Scientist: Which surface of the target does the binder cover?

Colleague: A mostly helical patch on an ATPase from the TACK group, where charged side chains surround exposed hydrophobic ones.

Scientist: The binder is an antibody Fv, with heavy (HC) and light (LC) chains each numbered sequentially. Residues without a chain label are the target's.

Target: MVVKVVKRNGSVEEFAREKLVTSILKTGSDLCTARELAEEVERHFAGRDEVKSEEIRSKVLELLKEKDVRLYENWIVYDRAVKKRL

Starting design: VH: QVQLKESGPGLVQPSQTLSLTCTVSGFSSTVYIDNWVRQATGRGLEWMGGVARSGRTFYNSALKSRLTITRDTSKSQVFLKMHSLQSEDTATYYCARDILIDTSDTLVMVAWGQGTTVTVSS VL: DIQMTQSPASLSASLGETVTIECRASEDIDDYLAWYQQKPGKSPQLLIYNADNLFTGVPSRFSGSGSGTQYSLKINSLQSEDVASYFCQHNITTPETFGGGTKLELK

Folding the sequences together gives this model.
Amino acid sequence: MVVKVVKRNGSVEEFAREKLVTSILKTGSDLCTARELAEEVERHFAGRDEVKSEEIRSKVLELLKEKDVRLYENWIVYDRAVKKRL
Amino acid sequence: QVQLKESGPGLVQPSQTLSLTCTVSGFSSTVYIDNWVRQATGRGLEWMGGVARSGRTFYNSALKSRLTITRDTSKSQVFLKMHSLQSEDTATYYCARDILIDTSDTLVMVAWGQGTTVTVSS
Amino acid sequence: DIQMTQSPASLSASLGETVTIECRASEDIDDYLAWYQQKPGKSPQLLIYNADNLFTGVPSRFSGSGSGTQYSLKINSLQSEDVASYFCQHNITTPETFGGGTKLELK
């Protein structure tokens, strides 16, 4: 199953789990945590044909805040790789 | 509502060290960065550096060699020290807090102090 | 570092006119752009965040647009209280650099 991600500007790209894992790692998480969170995001949107990038971002932020508030803060503080919309 | 106020000397001599204090009052979100921004008369705004709630510091690379930003959380104060002052450091110095706006996942400099003017002259 | 180029540096316009101020980033800032108004002798005040969102209390005659590397601030129906300097800023990463500013004056 391939979920399409609709960006704010209207462009469409395929959901890339590896891209999400990399973004989470940039917050300072270990690899196991990054893979678990990315997998949970992927499960959350399973069955959807299209998902807005904002929805993915919101879910990621929710999970980061629950897991470790430090990771959440790093996502929103001054790192292009972390801040860029999915 | 968060409020910020800068304080420090108005006049300093070249080669001396500038020390400024930003006193923060009121409440804001649990994620923020307190920044120093300066503006020479008739010129643009220059971000100097900041300190996040966690204590992590960030610096403009052009100023990093002579700039130190610290804080005292018990007094809700943020400090700027800048060494080796020159005439081009004459500016108004602002502190400003990046805070989350509404449901945005982005910090934006919503709260600014009134600024304090520093003149570097012999 | 991401550089912000703002144009024009100064602008004169009459009451009721529409003006546009441009801001260009040296690389894609993905709408992480803010606009500030600075009246003479005052500190900057937030107008627009995330490229096109009006901050609370800002008059609707202000609007922001753009994407990628090119952004604009538009002021419809210019009022006398709009005489100020205007600055763009990216906040996608550190350093959070500002444009050089645009000084708006009445004719």

Colleague: All structures and effects here come from comparing computed models, and none is measured.

Scientist: What does the first step, HC T106Q in CDR-H3, do?

Colleague: It is expected to hurt. HC Thr106 has no steady contact, and the longer glutamine yields no reliable model of the complex, so the cause is unclear. The starting design stays.

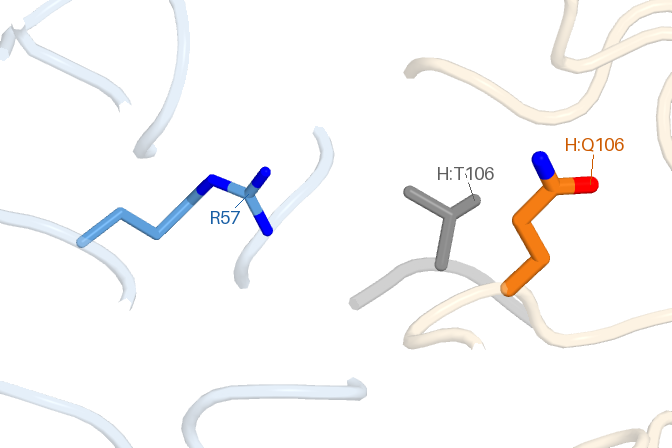
HC T106Q near Arg57, with the old side chain gray, the new one orange and target residues blue. These views use one predicted model apiece and draw its polar contacts as dashes; a bond that most other predictions lack is treated as absent in the text.

Scientist: And HC D105Y/T106N, in the same loop?

Colleague: Predicted binding is improved, making this the current lead. HC Asp105 lay against Arg57 and Leu61, forming a salt bridge with the arginine. Tyrosine trades that bridge for a backbone hydrogen bond to Arg57 and rests on Ser58, Leu61 and Tyr72, while HC Asn106 grazes Arg80. The ring may suit this partly hydrophobic surface, though neither mutation is isolated.

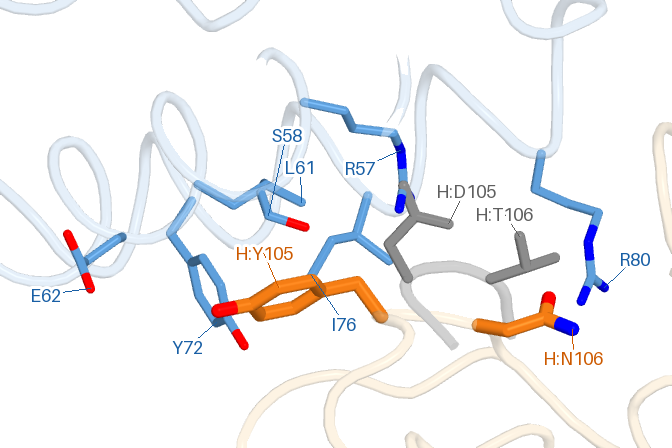
HC D105Y/T106N with Arg57, Ser58, Leu61, Tyr72 and Arg80.

Scientist: What about HC S54N, in CDR-H2?

Colleague: It is predicted to improve binding and is carried forward. Serine had no lasting partner. Asparagine sits against Glu73, with a backbone hydrogen bond there and another hydrogen bond to Asn74, while HC Arg56 settles onto Val77. The longer amide probably reaches polar groups that serine cannot.

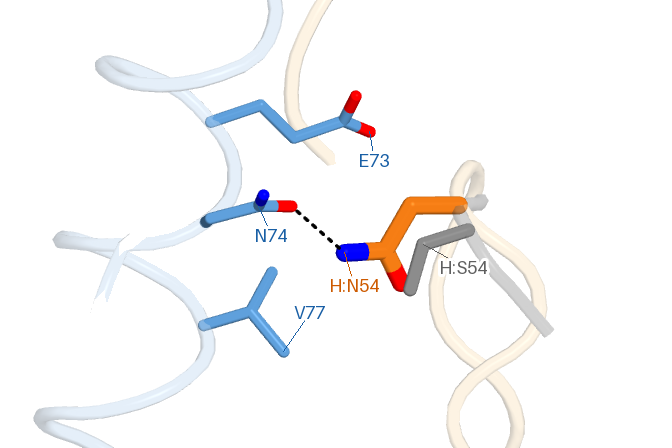
HC S54N with Glu73, Asn74 and Val77.

Scientist: How does HC R53K/L107T, in CDR-H2 and CDR-H3, fare?

Colleague: Predicted binding is greatly reduced, so the lead stands. Lysine keeps arginine's salt bridge to Glu73, but HC Asn54 loses Glu73 and HC Val31 loses Tyr72. Threonine adds a hydrogen bond to Arg80 yet gives up leucine's contact with Ile76. The new bond seems poor compensation for the lost packing.

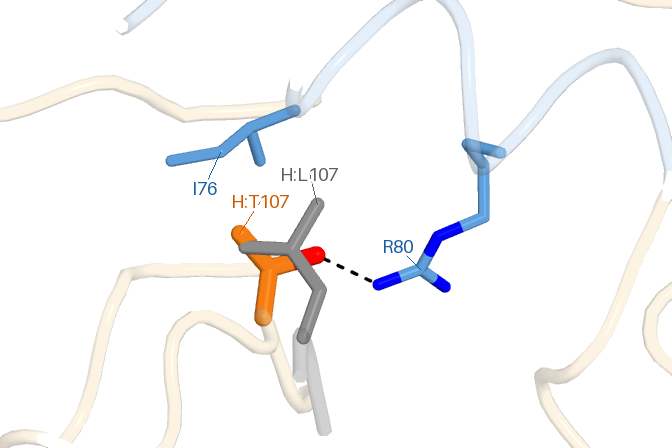
HC L107T with Ile76 and Arg80.

Scientist: What happens with LC T94Q/E96W, in CDR-L3?

Colleague: The pair is expected to hurt badly and is dropped. LC Thr94 made a backbone-to-backbone hydrogen bond with Arg80, and LC Glu96 a salt bridge. Glutamine only skims Arg80 and Ala81, while tryptophan touches Arg80 without offering a charge. Covering this arginine apparently cannot replace pairing with it.

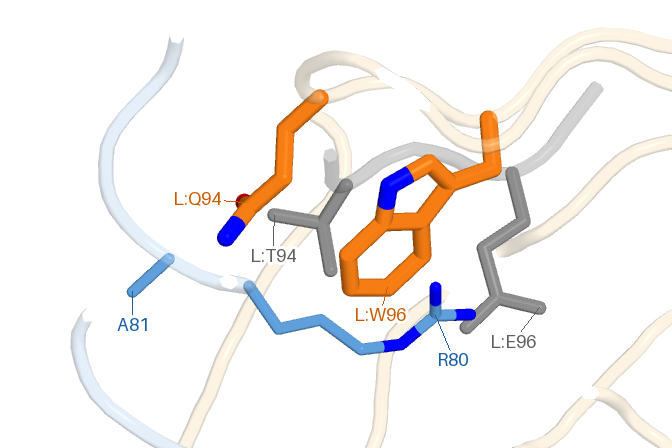
LC T94Q/E96W with Arg80 and Ala81.

Scientist: And LC T94L alone?

Colleague: Predicted binding is essentially unchanged, as is the lead. Leucine keeps the backbone bond to Arg80 and adds contact with Ala81, but HC Leu107 loses its backbone bond to Arg80 and LC Tyr32 leaves Lys84. Gains and losses may cancel.

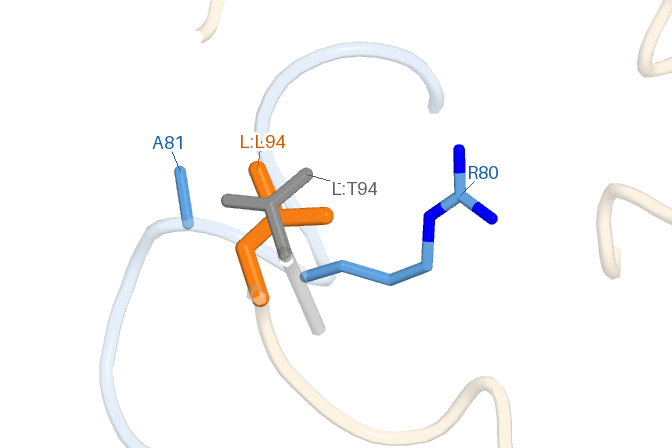
LC T94L with Arg80 and Ala81.

Scientist: What does HC N54S/S104T do?

Colleague: It is predicted to impair binding sharply and is not kept. Returning to serine removes the Glu73 and Asn74 contacts, and HC Arg56 leaves Val77. In CDR-H3, HC Thr104 retains serine's backbone bond to Arg57. The visible losses are in CDR-H2, but threonine's branching could also contribute.

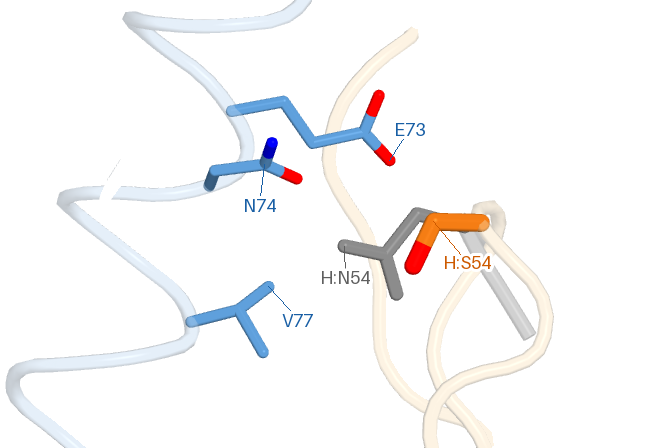
HC N54S with Glu73, Asn74 and Val77.

Scientist: And HC N54S/R56L, both in CDR-H2?

Colleague: This is expected to hurt, and the lead holds. Serine merely brushes Asn74, and leucine scarcely reaches Val77, where arginine rested. The loop's looser grip on the helix is a plausible cause.

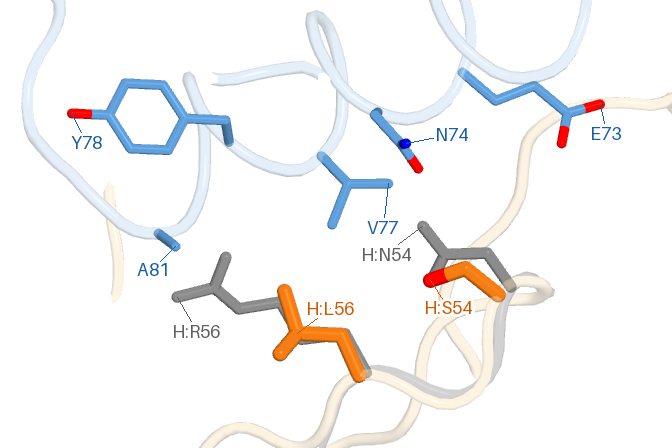
HC N54S/R56L with Glu73, Asn74 and Val77.

Scientist: Does LC N53T, in CDR-L2, matter?

Colleague: It is expected to make little difference and is left out. Neither asparagine nor threonine engages the target consistently.

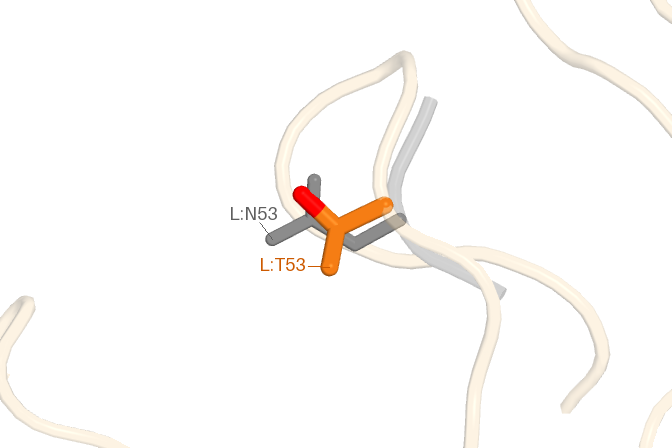
LC N53T, with no target residue close enough to draw.

Scientist: What about LC Y32W/E96D?

Colleague: Predicted binding is reduced, so neither is adopted. In CDR-L1, LC Tyr32 lay against Lys84 and hydrogen-bonded to it; tryptophan, lacking the hydroxyl, meets Arg8 instead. LC Asp96 keeps the Arg80 salt bridge with less packing, and both HC Leu107 and LC Thr93 lose hydrogen bonds to Arg80. Either mutation could be responsible.

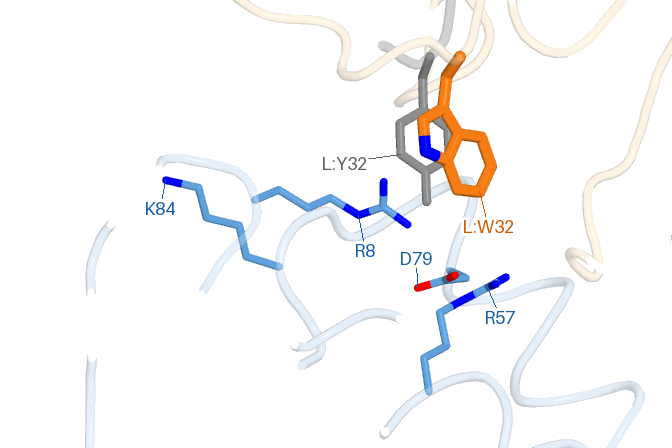
LC Y32W with Arg8, Arg57, Asp79 and Lys84.

Scientist: How about HC R53K/Y105F?

Colleague: It is predicted to impair binding, and the lead stays. Phenylalanine keeps tyrosine's contacts and lysine keeps the salt bridge, but again HC Asn54 loses Glu73 and HC Val31 loses Tyr72. That repetition suggests HC Arg53 helps position its neighbors, although tyrosine's hydroxyl may matter too.

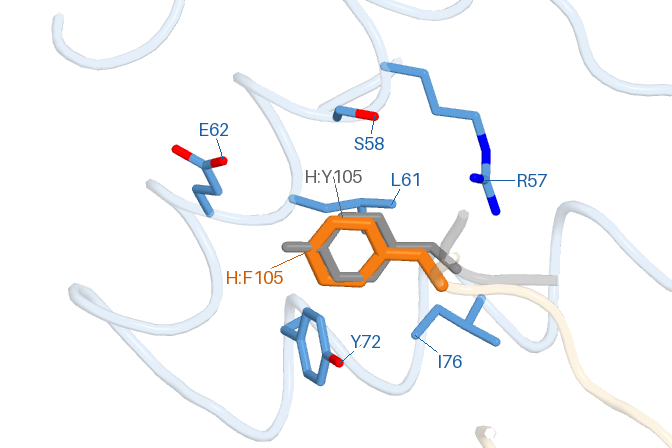
HC Y105F with Arg57, Ser58, Leu61 and Tyr72.

Scientist: And HC R56I/S104W?

Colleague: Predicted binding stays about level, so the pair is set aside. Isoleucine takes over arginine's contact with Val77. Tryptophan keeps the backbone bond to Arg57 and spreads onto Glu54 and Ser58, a polar surface that may offer a large ring little reward.

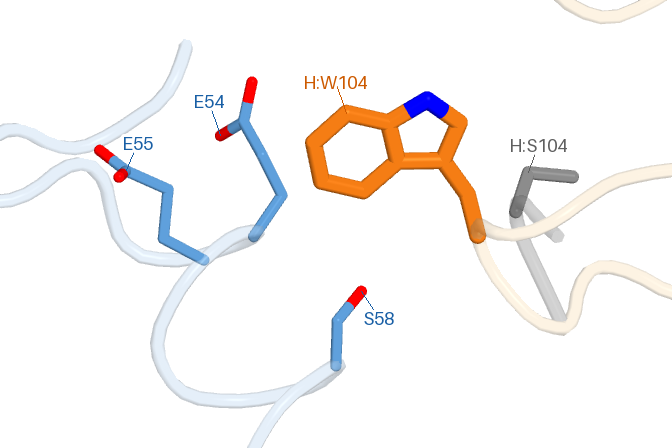
HC S104W with Glu54, Glu55 and Ser58.

Scientist: What comes of HC L107I with LC T93D, in CDR-L3?

Colleague: They are expected to hurt severely and are discarded. HC Leu107 touched Ile76, and both original residues hydrogen-bonded with Arg80. The variant has no dependable modelled pose, so contacts cannot explain the result.

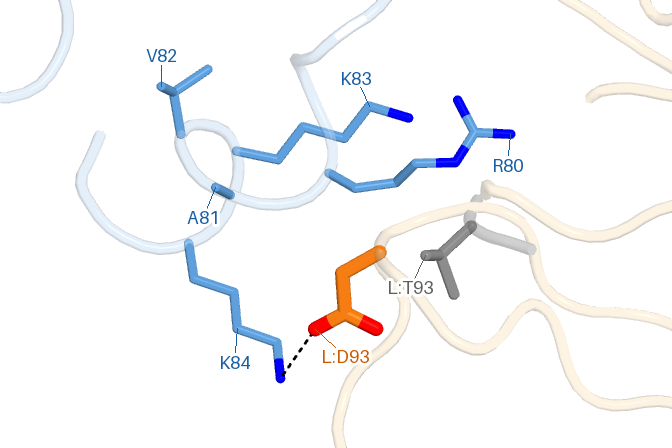
LC T93D with Arg80, Ala81, Val82, Lys83 and Lys84.

Scientist: And LC T94L/E96D together?

Colleague: The combination is expected to help and becomes the current lead. Leucine rests on Ala81, and the backbone bond moves there from Arg80. Aspartate keeps the salt bridge, LC Thr93 meets Val82, and HC Leu107 lies against Arg80, though these two lose their hydrogen bonds to Arg80. Since leucine alone was neutral, the shorter acid may let the loop settle differently.

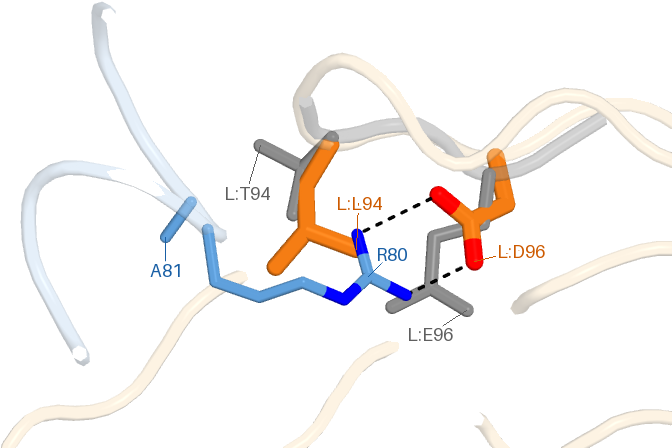
LC T94L/E96D with Arg80 and Ala81.

Scientist: What about HC N54S with LC D31G, in CDR-L1?

Colleague: Predicted binding is roughly unchanged, and the lead remains. Glycine, like aspartate, only grazes Arg8. Serine again forfeits Glu73 and Asn74, and the contacts do not explain why this is tolerated here.

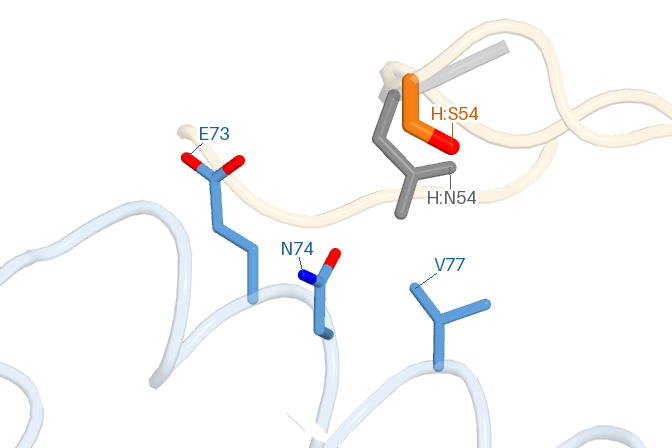
HC N54S with Glu73, Asn74 and Val77.

Scientist: Which design is best overall?

Colleague: The one carrying HC S54N/D105Y/T106N and LC T94L/E96D, predicted to bind far better than the start.

Final design: VH: QVQLKESGPGLVQPSQTLSLTCTVSGFSSTVYIDNWVRQATGRGLEWMGGVARNGRTFYNSALKSRLTITRDTSKSQVFLKMHSLQSEDTATYYCARDILIDTSYNLVMVAWGQGTTVTVSS VL: DIQMTQSPASLSASLGETVTIECRASEDIDDYLAWYQQKPGKSPQLLIYNADNLFTGVPSRFSGSGSGTQYSLKINSLQSEDVASYFCQHNITLPDTFGGGTKLELK

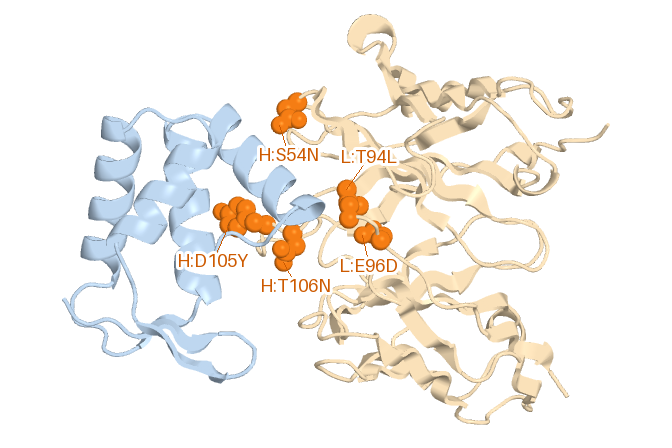
The final complex, with the target pale blue, the binder pale orange and side chains that differ from the start as orange spheres.

Scientist: So what does this target want?

Colleague: The predictions favor acids around Arg80, supplied by LC Asp96 and HC Asp98, and hydrophobic cover along its helix: HC Leu100 and HC Leu107 on Ile76, HC Phe58 on Val77, and LC Leu94 on Ala81. They favor tyrosine at HC 105 over Leu61 and Tyr72, with Arg57 held by hydrogen bonds. Glu73 suits arginine at HC 53 and asparagine at HC 54, though the asparagine's benefit depends on context.

Avoid lysine at HC 53, replacing HC Leu107, removing the charge at LC 96, and tryptophan at LC 32, bearing in mind that each was tried only alongside another mutation. Glutamine at HC 106 is disfavored even alone.